An antibody Fv against a Spirochaetales acyl carrier protein

A methionine stood out at the binding site on this Spirochaetales acyl carrier protein, a flexible, nonpolar side chain on a helix among several aspartates. An antibody Fv was modelled against it, and each mutant was made from, and compared with, the best design so far, called the working design. All structures and binding calls here were predicted by computation, and none was measured.

Target sequence: MSNNEVFEKVKAIIADKLAVDEDSITRDSSFVNDLKADSMDILDLVSGFEEEFDITIPDDKGRAFETVGEAVDYLATLI

Starting Fv: VH: EVQLQQSGPELVQPGASVKISCKTSGYTDTKIAYHWVKQSHGKSLEWIGGINSNSRFTSYKQSFKDKATLTVDKSSSTAYMELNSLTSEDSAVYYCATKGFDYWGQGTLVTVSA VL: DILLTQSPAILSVSPGERVSFSCRASQSINRSLHWFQQRINGSPRLLIEYASTLQSGIPSRFSGSGSGTDFTLTINSVESEDIADYYCQQQSELPLTFGSGTKLEIK

Predicted complex (target, then binder):
Amino acid sequence: MSNNEVFEKVKAIIADKLAVDEDSITRDSSFVNDLKADSMDILDLVSGFEEEFDITIPDDKGRAFETVGEAVDYLATLI
Amino acid sequence: EVQLQQSGPELVQPGASVKISCKTSGYTDTKIAYHWVKQSHGKSLEWIGGINSNSRFTSYKQSFKDKATLTVDKSSSTAYMELNSLTSEDSAVYYCATKGFDYWGQGTLVTVSA
Amino acid sequence: DILLTQSPAILSVSPGERVSFSCRASQSINRSLHWFQQRINGSPRLLIEYASTLQSGIPSRFSGSGSGTDFTLTINSVESEDIADYYCQQQSELPLTFGSGTKLEIK
Repeated sequence: MSNNEVFEKVKAIIADKLAVDEDSITRDSSFVNDLKADSMDILDLVSGFEEEFDITIPDDKGRAFETVGEAVDYLATLI
Repeated sequence: EVQLQQSGPELVQPGASVKISCKTSGYTDTKIAYHWVKQSHGKSLEWIGGINSNSRFTSYKQSFKDKATLTVDKSSSTAYMELNSLTSEDSAVYYCATKGFDYWGQGTLVTVSA
Repeated sequence: DILLTQSPAILSVSPGERVSFSCRASQSINRSLHWFQQRINGSPRLLIEYASTLQSGIPSRFSGSGSGTDFTLTINSVESEDIADYYCQQQSELPLTFGSGTKLEIK
């Protein structure tokens, strides 16, 4: 799966879980600062990524993502 | 302005269950997440769990996983917490709060009698 | 679980005095530390989010500082309406946890 294909799926998950406009999401969007995710939101998002891509994300890695692009880049290396 | 209105006080017998409601009004297009907090007499605040009304994702403090059940009715903007198998240790004021804890309900007193 | 230790348990001051509340976390929570006021018979009220950001409608005499493990809430000139219990809370990781509180009394 290409990095851009991963990005499109990640945007859809973020928009659903955080109830934000999918078109407003960029690779530079910060989960905490721009998308206003709290610690429960982060767990919800990581669970959504794991389900979508059929993978396991270590807890310390999931908490380490600062931007959407970082998450996409990581996920693209696994799938 | 956002307001959270909780159901009224409960006086119940040991072993019973209680279901507390938390109705939100005045919100705009924000996502609704609810947190539940216990405050026993003379004790600090204790987080019970939270629920995202949109995704229905739920998280509980481990000690409450077998005690509390969180649900939400998105159409009525109402969150619920059911407490089961009540004992005197469950007597407390229970609060609901929104994401970020910037809005809180007025609290629901639960008293478990002898 | 992240333990938040508040000290002292009780602060007793005169009107107009400067008072500081301490909250210490058992591990780094960066700036994810929030302060609440609870007056008698009232619900908790958010004062400060993310260590130092004052909530809208909260008087400017309140301020917060700290990062990592050590955090301080300050009232630079205490007023009688500030009589309350004060709690810190971390939102860095689940389960969310509160400190045991500090009671502010006015002499």

Residues were numbered sequentially along each chain. At the start, heavy H35, F57 and S59 and light L94 surrounded target M40. Heavy F57 and light L94 also met target L43. Heavy K99 formed a salt bridge with target D41, and hydrogen bonds joined heavy S55 to target D44, heavy N54 to the backbone of target D16, and the backbone of light Q91 to target S39.

The call for heavy H35V with heavy N54K was that predicted binding went down. The histidine had rested against target M40, and the asparagine had bonded to the backbone of target D16. A small valine and a long lysine might have served neither role, but the mutant could not be placed reliably, so its contacts remained unknown. The starting design was retained.

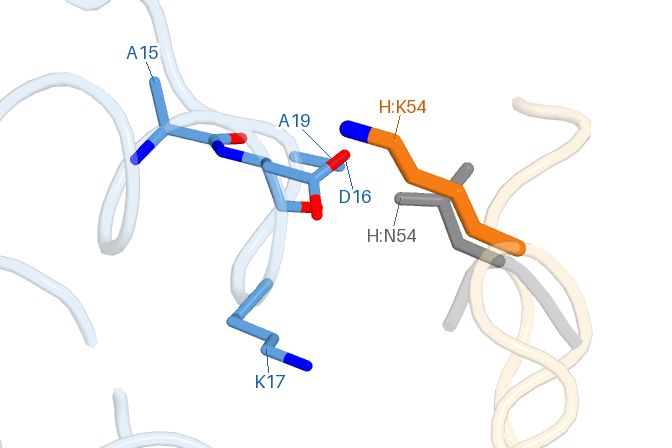
Heavy N54K, overlaid on the earlier pose near target A15, D16, K17 and A19, with the old side chain gray, the new one orange and the target residues blue. These views use one predicted model apiece and draw its polar contacts as dashes; a bond that most other predictions lack is treated as absent in the text.

Looking at light Q91D with light S92A, the predicted verdict was favorable, and both entered the working design. Light D91 kept the backbone hydrogen bond to target S39, added another between the two backbones, and lay against target D38. Position 92 only grazed target S39 before and after. A closer fit of the loop may have outweighed the repulsion between aspartates, though neither mutation could be credited alone.

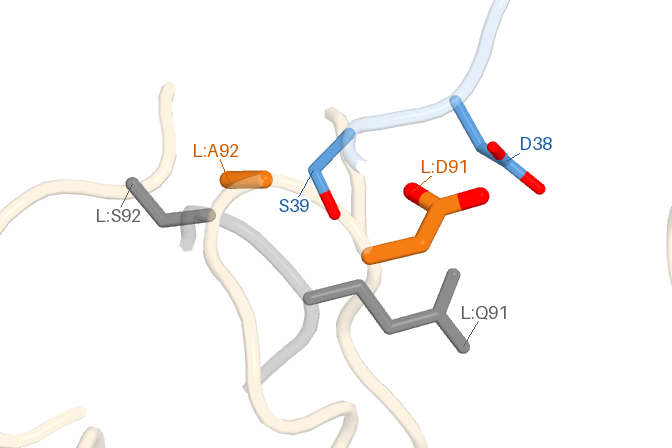
Light Q91D and S92A beside target D38 and S39.

With heavy S55T and F57Y, the modelled interface was likely worse than that of the working design. Threonine still bonded to target D44, and tyrosine still covered target M40, L43 and D44. The added methyl or hydroxyl group may have fitted poorly, but the unchanged contacts did not explain the decline.

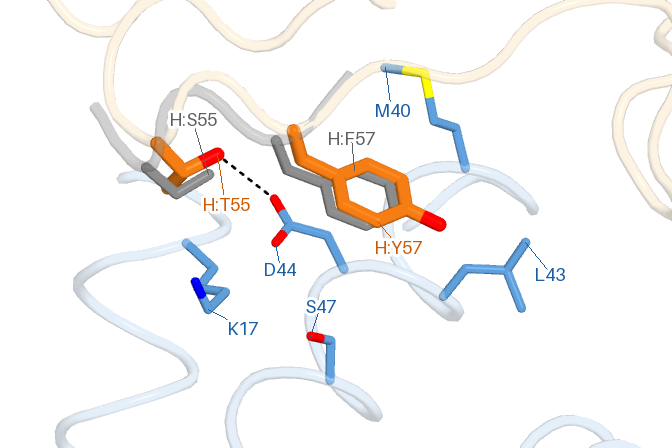
Heavy F57Y and S55T with target K17, M40, L43, D44 and S47.

The mutant carrying heavy D29F and light I29V was predicted to bind more tightly than the working design, and replaced it. Heavy D29 had only brushed target A19, and the phenylalanine made no lasting target contact, nor did either residue at light 29. Removing a negative charge near an acidic protein, or reshaping a loop, may have helped indirectly.

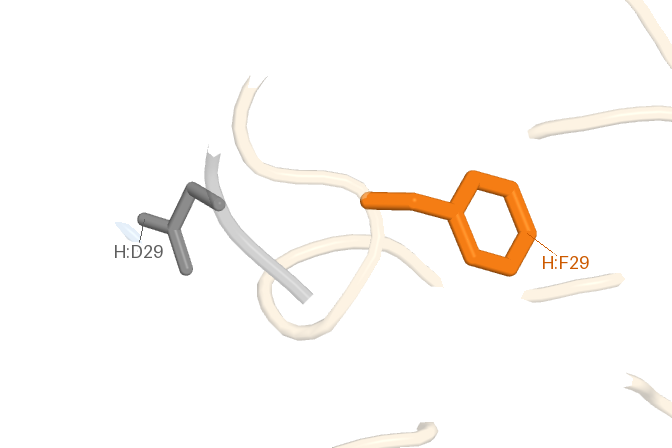
Heavy D29F, with the old binder overlaid on the new pose and no target residue near enough to draw.

Heavy G50H with heavy F57A drew a computed call of far worse. The glycine had sat at the edge of target M40, while the phenylalanine spanned target M40, L43 and D44. No dependable arrangement emerged for the mutant. Plausibly, it added bulk where the methionine needed room while removing a broad nonpolar surface.

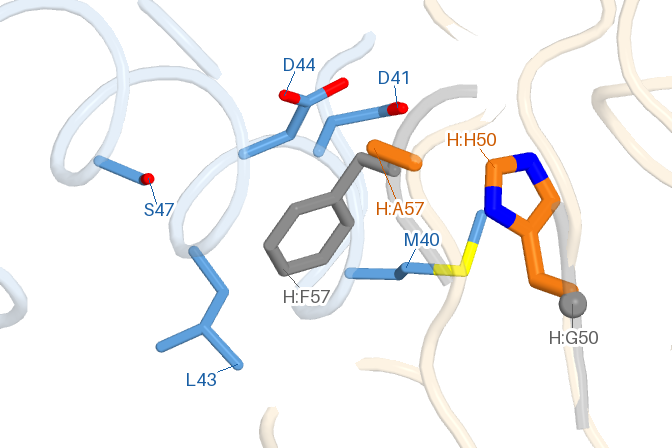
Heavy F57A and G50H, overlaid on the earlier pose with target M40, D41, L43, D44 and S47.

For light Y50R with light L94R, the call was a fall in predicted binding. Light 50 exchanged packing against target K36 for a hydrogen bond to target N33. Light R94 touched target S39 and L43 but lacked the leucine's contact with M40 and its backbone bond to S39. Heavy H35 also lost target M40. Extra positive charge apparently did not compensate for uncovering the methionine, even on an acidic target.

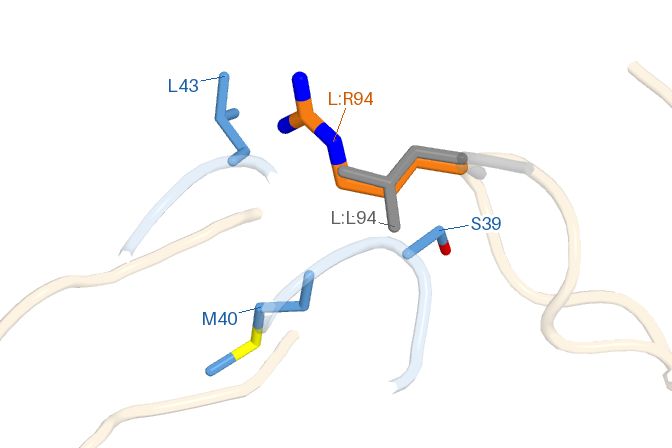
Light L94R with target S39, M40 and L43.

Looking at heavy K99Q with light D91Q, the predicted verdict was strongly unfavorable. Heavy Q99 reduced the salt bridge with target D41 to a neutral hydrogen bond and lost the bond to the backbone of target K36. Light Q91 kept its position's packing on target D38 and both bonds to S39. The lost charge pair was the likelier cause, although the two mutations were not separated.

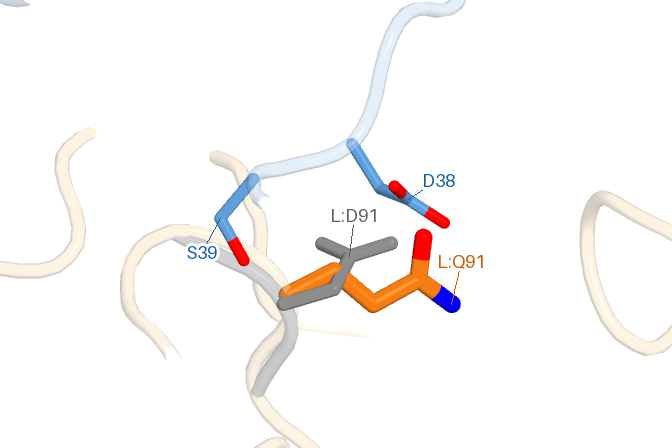
Light D91Q beside target D38 and S39.

With light Q55E and L96M, the modelled interface was likely better than that of the working design, and both were carried forward. Light 55 had no steady contact in either form. Light L96 had scarcely reached target S39, whereas methionine settled against target D38. Its longer, unbranched chain may have filled a gap, though an indirect contribution from the glutamate remained possible.

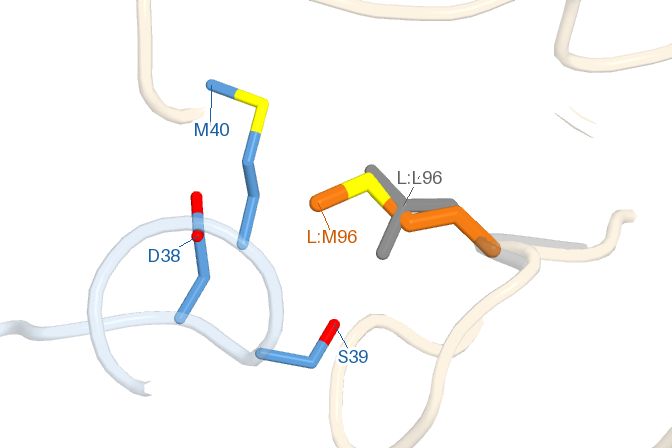
Light L96M with target D38, S39 and M40.

The mutant carrying heavy I51T and S59Y was predicted to bind far less tightly than the working design. Heavy 51 stayed marginal to target M40. Where serine had met only M40, heavy Y59 covered target M40, L43 and D44 and hydrogen-bonded to D44. Heavy F57 lost those same three residues and met target S47 instead, while light E93 gained a salt bridge with target R63. The tyrosine seemed to displace the phenylalanine, at a cost the new contacts did not repay.

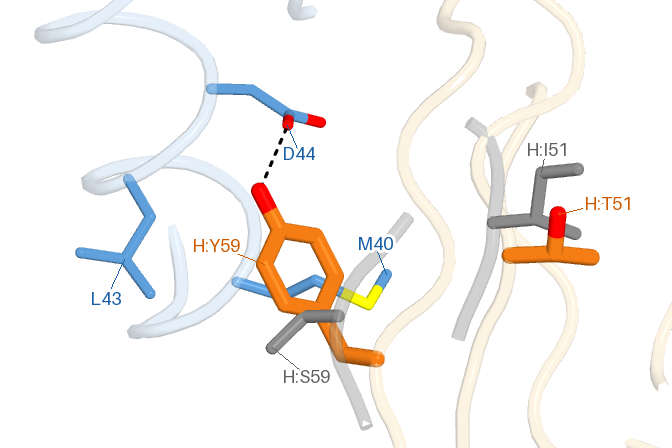
Heavy S59Y and I51T with target M40, L43 and D44.

Heavy F57N with light A92M received a computed call of far worse. Asparagine gave up the ring's packing on target M40, L43 and D44 and merely skimmed D44 and S47. Light M92 added a glancing contact with target R63 to the existing one with S39. A small polar amide was probably a poor substitute for a ring over this nonpolar patch.

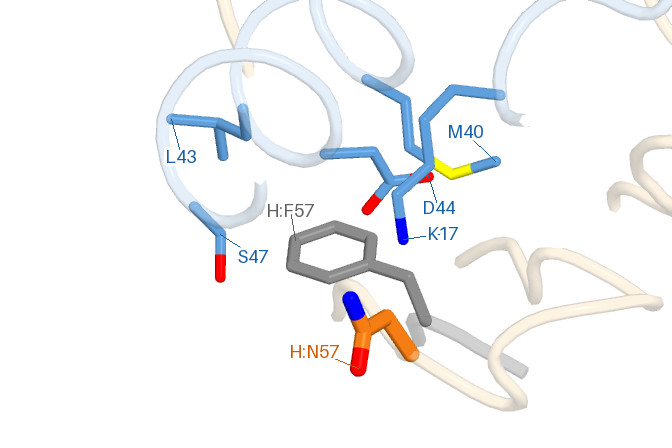
Heavy F57N with target K17, M40, L43, D44 and S47.

The call for heavy G50R with heavy F57M was that predicted binding dropped sharply. The model gave no trustworthy placement. Methionine kept position 57 nonpolar but lacked the flat face that had covered target M40 and L43, and arginine may have crowded the space that glycine left beside M40.

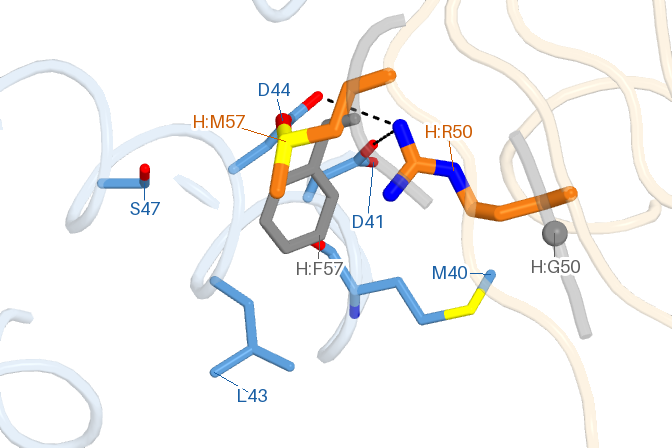
Heavy F57M and G50R, overlaid on the earlier pose with target M40, D41, L43, D44 and S47.

Looking at light Y50E with light D91Q, the predicted verdict was unfavorable. The tyrosine had lain against target K36, but glutamate formed no salt bridge with that lysine and only grazed target V32. Light Q91 held both backbone bonds to target S39 but no longer packed against D38. Either loss of packing could have mattered.

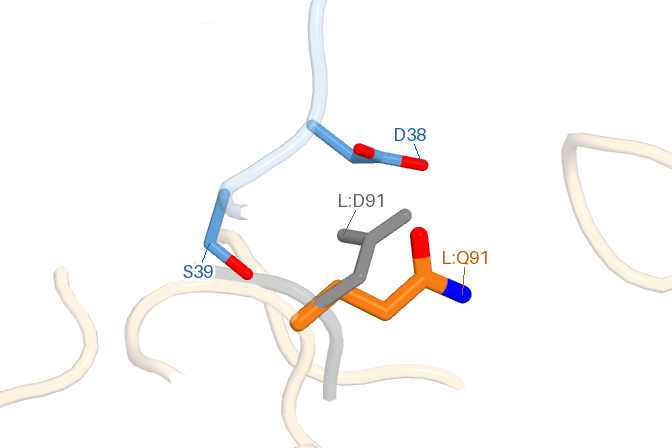
Light D91Q near target D38 and S39.

With heavy N52Y and light D91Y, the modelled interface was likely far worse than that of the working design. Heavy N52 had hydrogen-bonded to target D44 and the backbone of K17, whereas tyrosine leaned on target M40 and D44 and bonded to D41. Light Y91 preserved the packing on target D38 and the bonds to S39, and light Y50 gained target V32 and N33. However, heavy H35 lost target M40, heavy S55 its bond to D44, and heavy K99 its bond to K36. The added bulk appeared to disrupt a network of well-placed contacts.

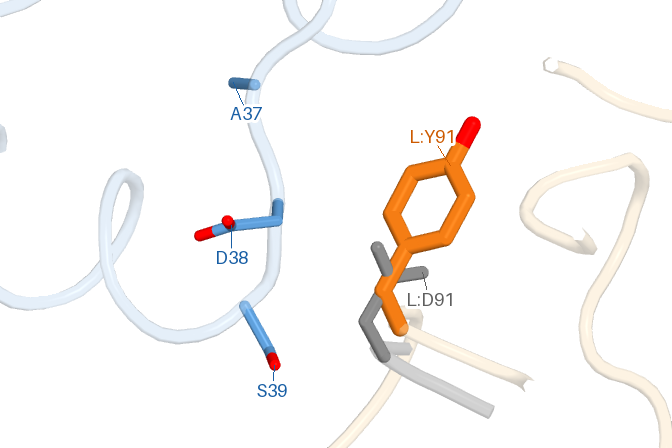
Light D91Y with target A37, D38 and S39.

The mutant carrying heavy G50K and F57V was expected to bind far less tightly than the working design. It could not be positioned with confidence. Valine offered less surface than phenylalanine for target M40 and L43, and lysine brought bulk and charge where glycine had barely met M40. Uncertain placement accompanied all three replacements of heavy G50, but not F57Y or F57N, which suggested a need for space at position 50.

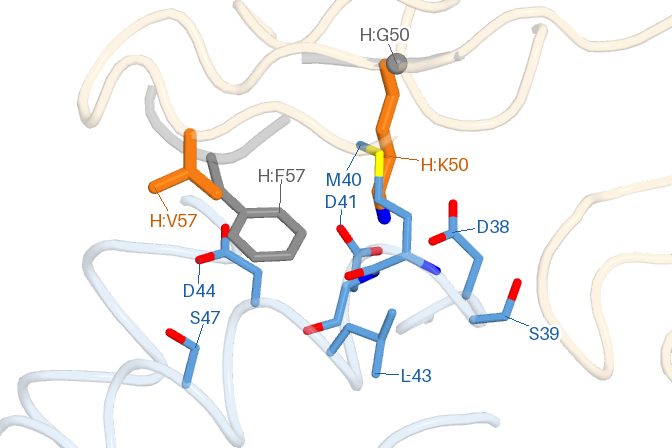
Heavy F57V and G50K, overlaid on the earlier pose with target D38, S39, M40, D41, L43, D44 and S47.

For light D91L with light L94A, the call was a large fall in predicted binding. Light L91 stayed against target D38 but kept only one of two bonds to S39. Light A94 gained a backbone bond to target S39 and surrendered the packing on S39, M40 and L43. New contacts from light Y50 to target V32 and the K36 backbone apparently could not offset these losses.

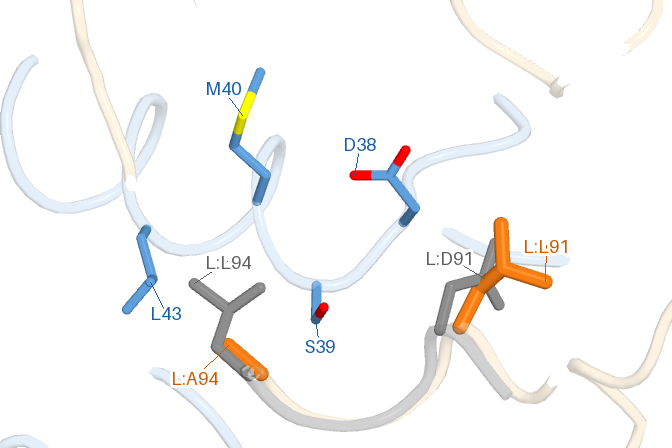
Light D91L and L94A with target D38, S39, M40 and L43.

Light D91L with light A92T drew a computed call of worse. Leucine kept the packing on target D38 and both bonds to S39 while removing the like-charge pairing, and threonine, like alanine, hardly touched S39. These contacts left the decline unexplained. The steeper fall when D91L was paired with L94A did, however, point to the value of light L94.

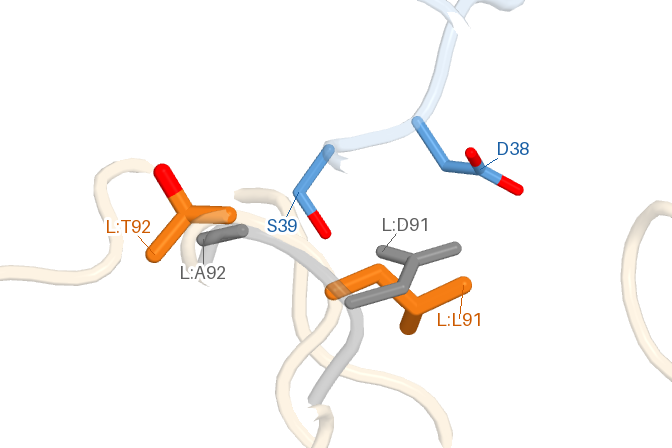
Light D91L and A92T beside target D38 and S39.

Looking at heavy Y34M with light A92S, the predicted verdict was unfavorable. Heavy 34 made no lasting target contact in either form, and light 92 stayed at the fringe of target S39. Nearby, light D91 bonded to target S39 through its side chain instead of its backbone, and light Y50 lost target K36. Either mutation might have shifted the loops.

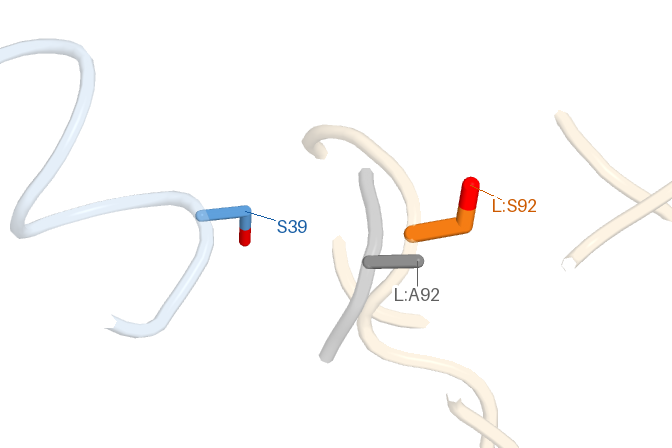
Light A92S beside target S39.

The best design overall carried heavy D29F and light I29V, Q55E, Q91D, S92A and L96M. It was predicted to bind far better than the starting Fv, and its interface was modelled with confidence.

Final Fv: VH: EVQLQQSGPELVQPGASVKISCKTSGYTFTKIAYHWVKQSHGKSLEWIGGINSNSRFTSYKQSFKDKATLTVDKSSSTAYMELNSLTSEDSAVYYCATKGFDYWGQGTLVTVSA VL: DILLTQSPAILSVSPGERVSFSCRASQSVNRSLHWFQQRINGSPRLLIEYASTLESGIPSRFSGSGSGTDFTLTINSVESEDIADYYCQQDAELPMTFGSGTKLEIK

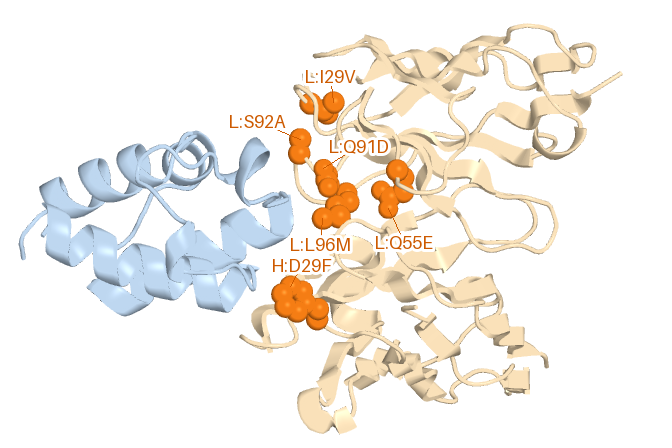
The whole final complex, with the target pale blue, the binder pale orange and the side chains that differ from the start as orange spheres.

The predictions favored a binder that enclosed target M40 and L43 between a phenylalanine at heavy 57 and a leucine at light 94, with heavy H35 alongside and small residues at heavy 50 and 59. Around this core they favored a positive heavy K99 opposite target D41, and short polar side chains at heavy 52, 54 and 55 for target D44 and the backbone of D16 and K17. On the light chain, they favored an aromatic Y50 against target K36, and D91, a small A92 and a flexible M96 along target D38 and S39. Because mutations came in pairs, each individual preference remained an inference.

The changes to avoid, by the same predictions, were bulk at heavy 50, 52 or 59, replacement of heavy F57 or light L94, and loss of the charge at heavy 99. New hydrogen bonds or positive charges did not improve predicted binding when they came at the expense of the existing packing around the target's methionine.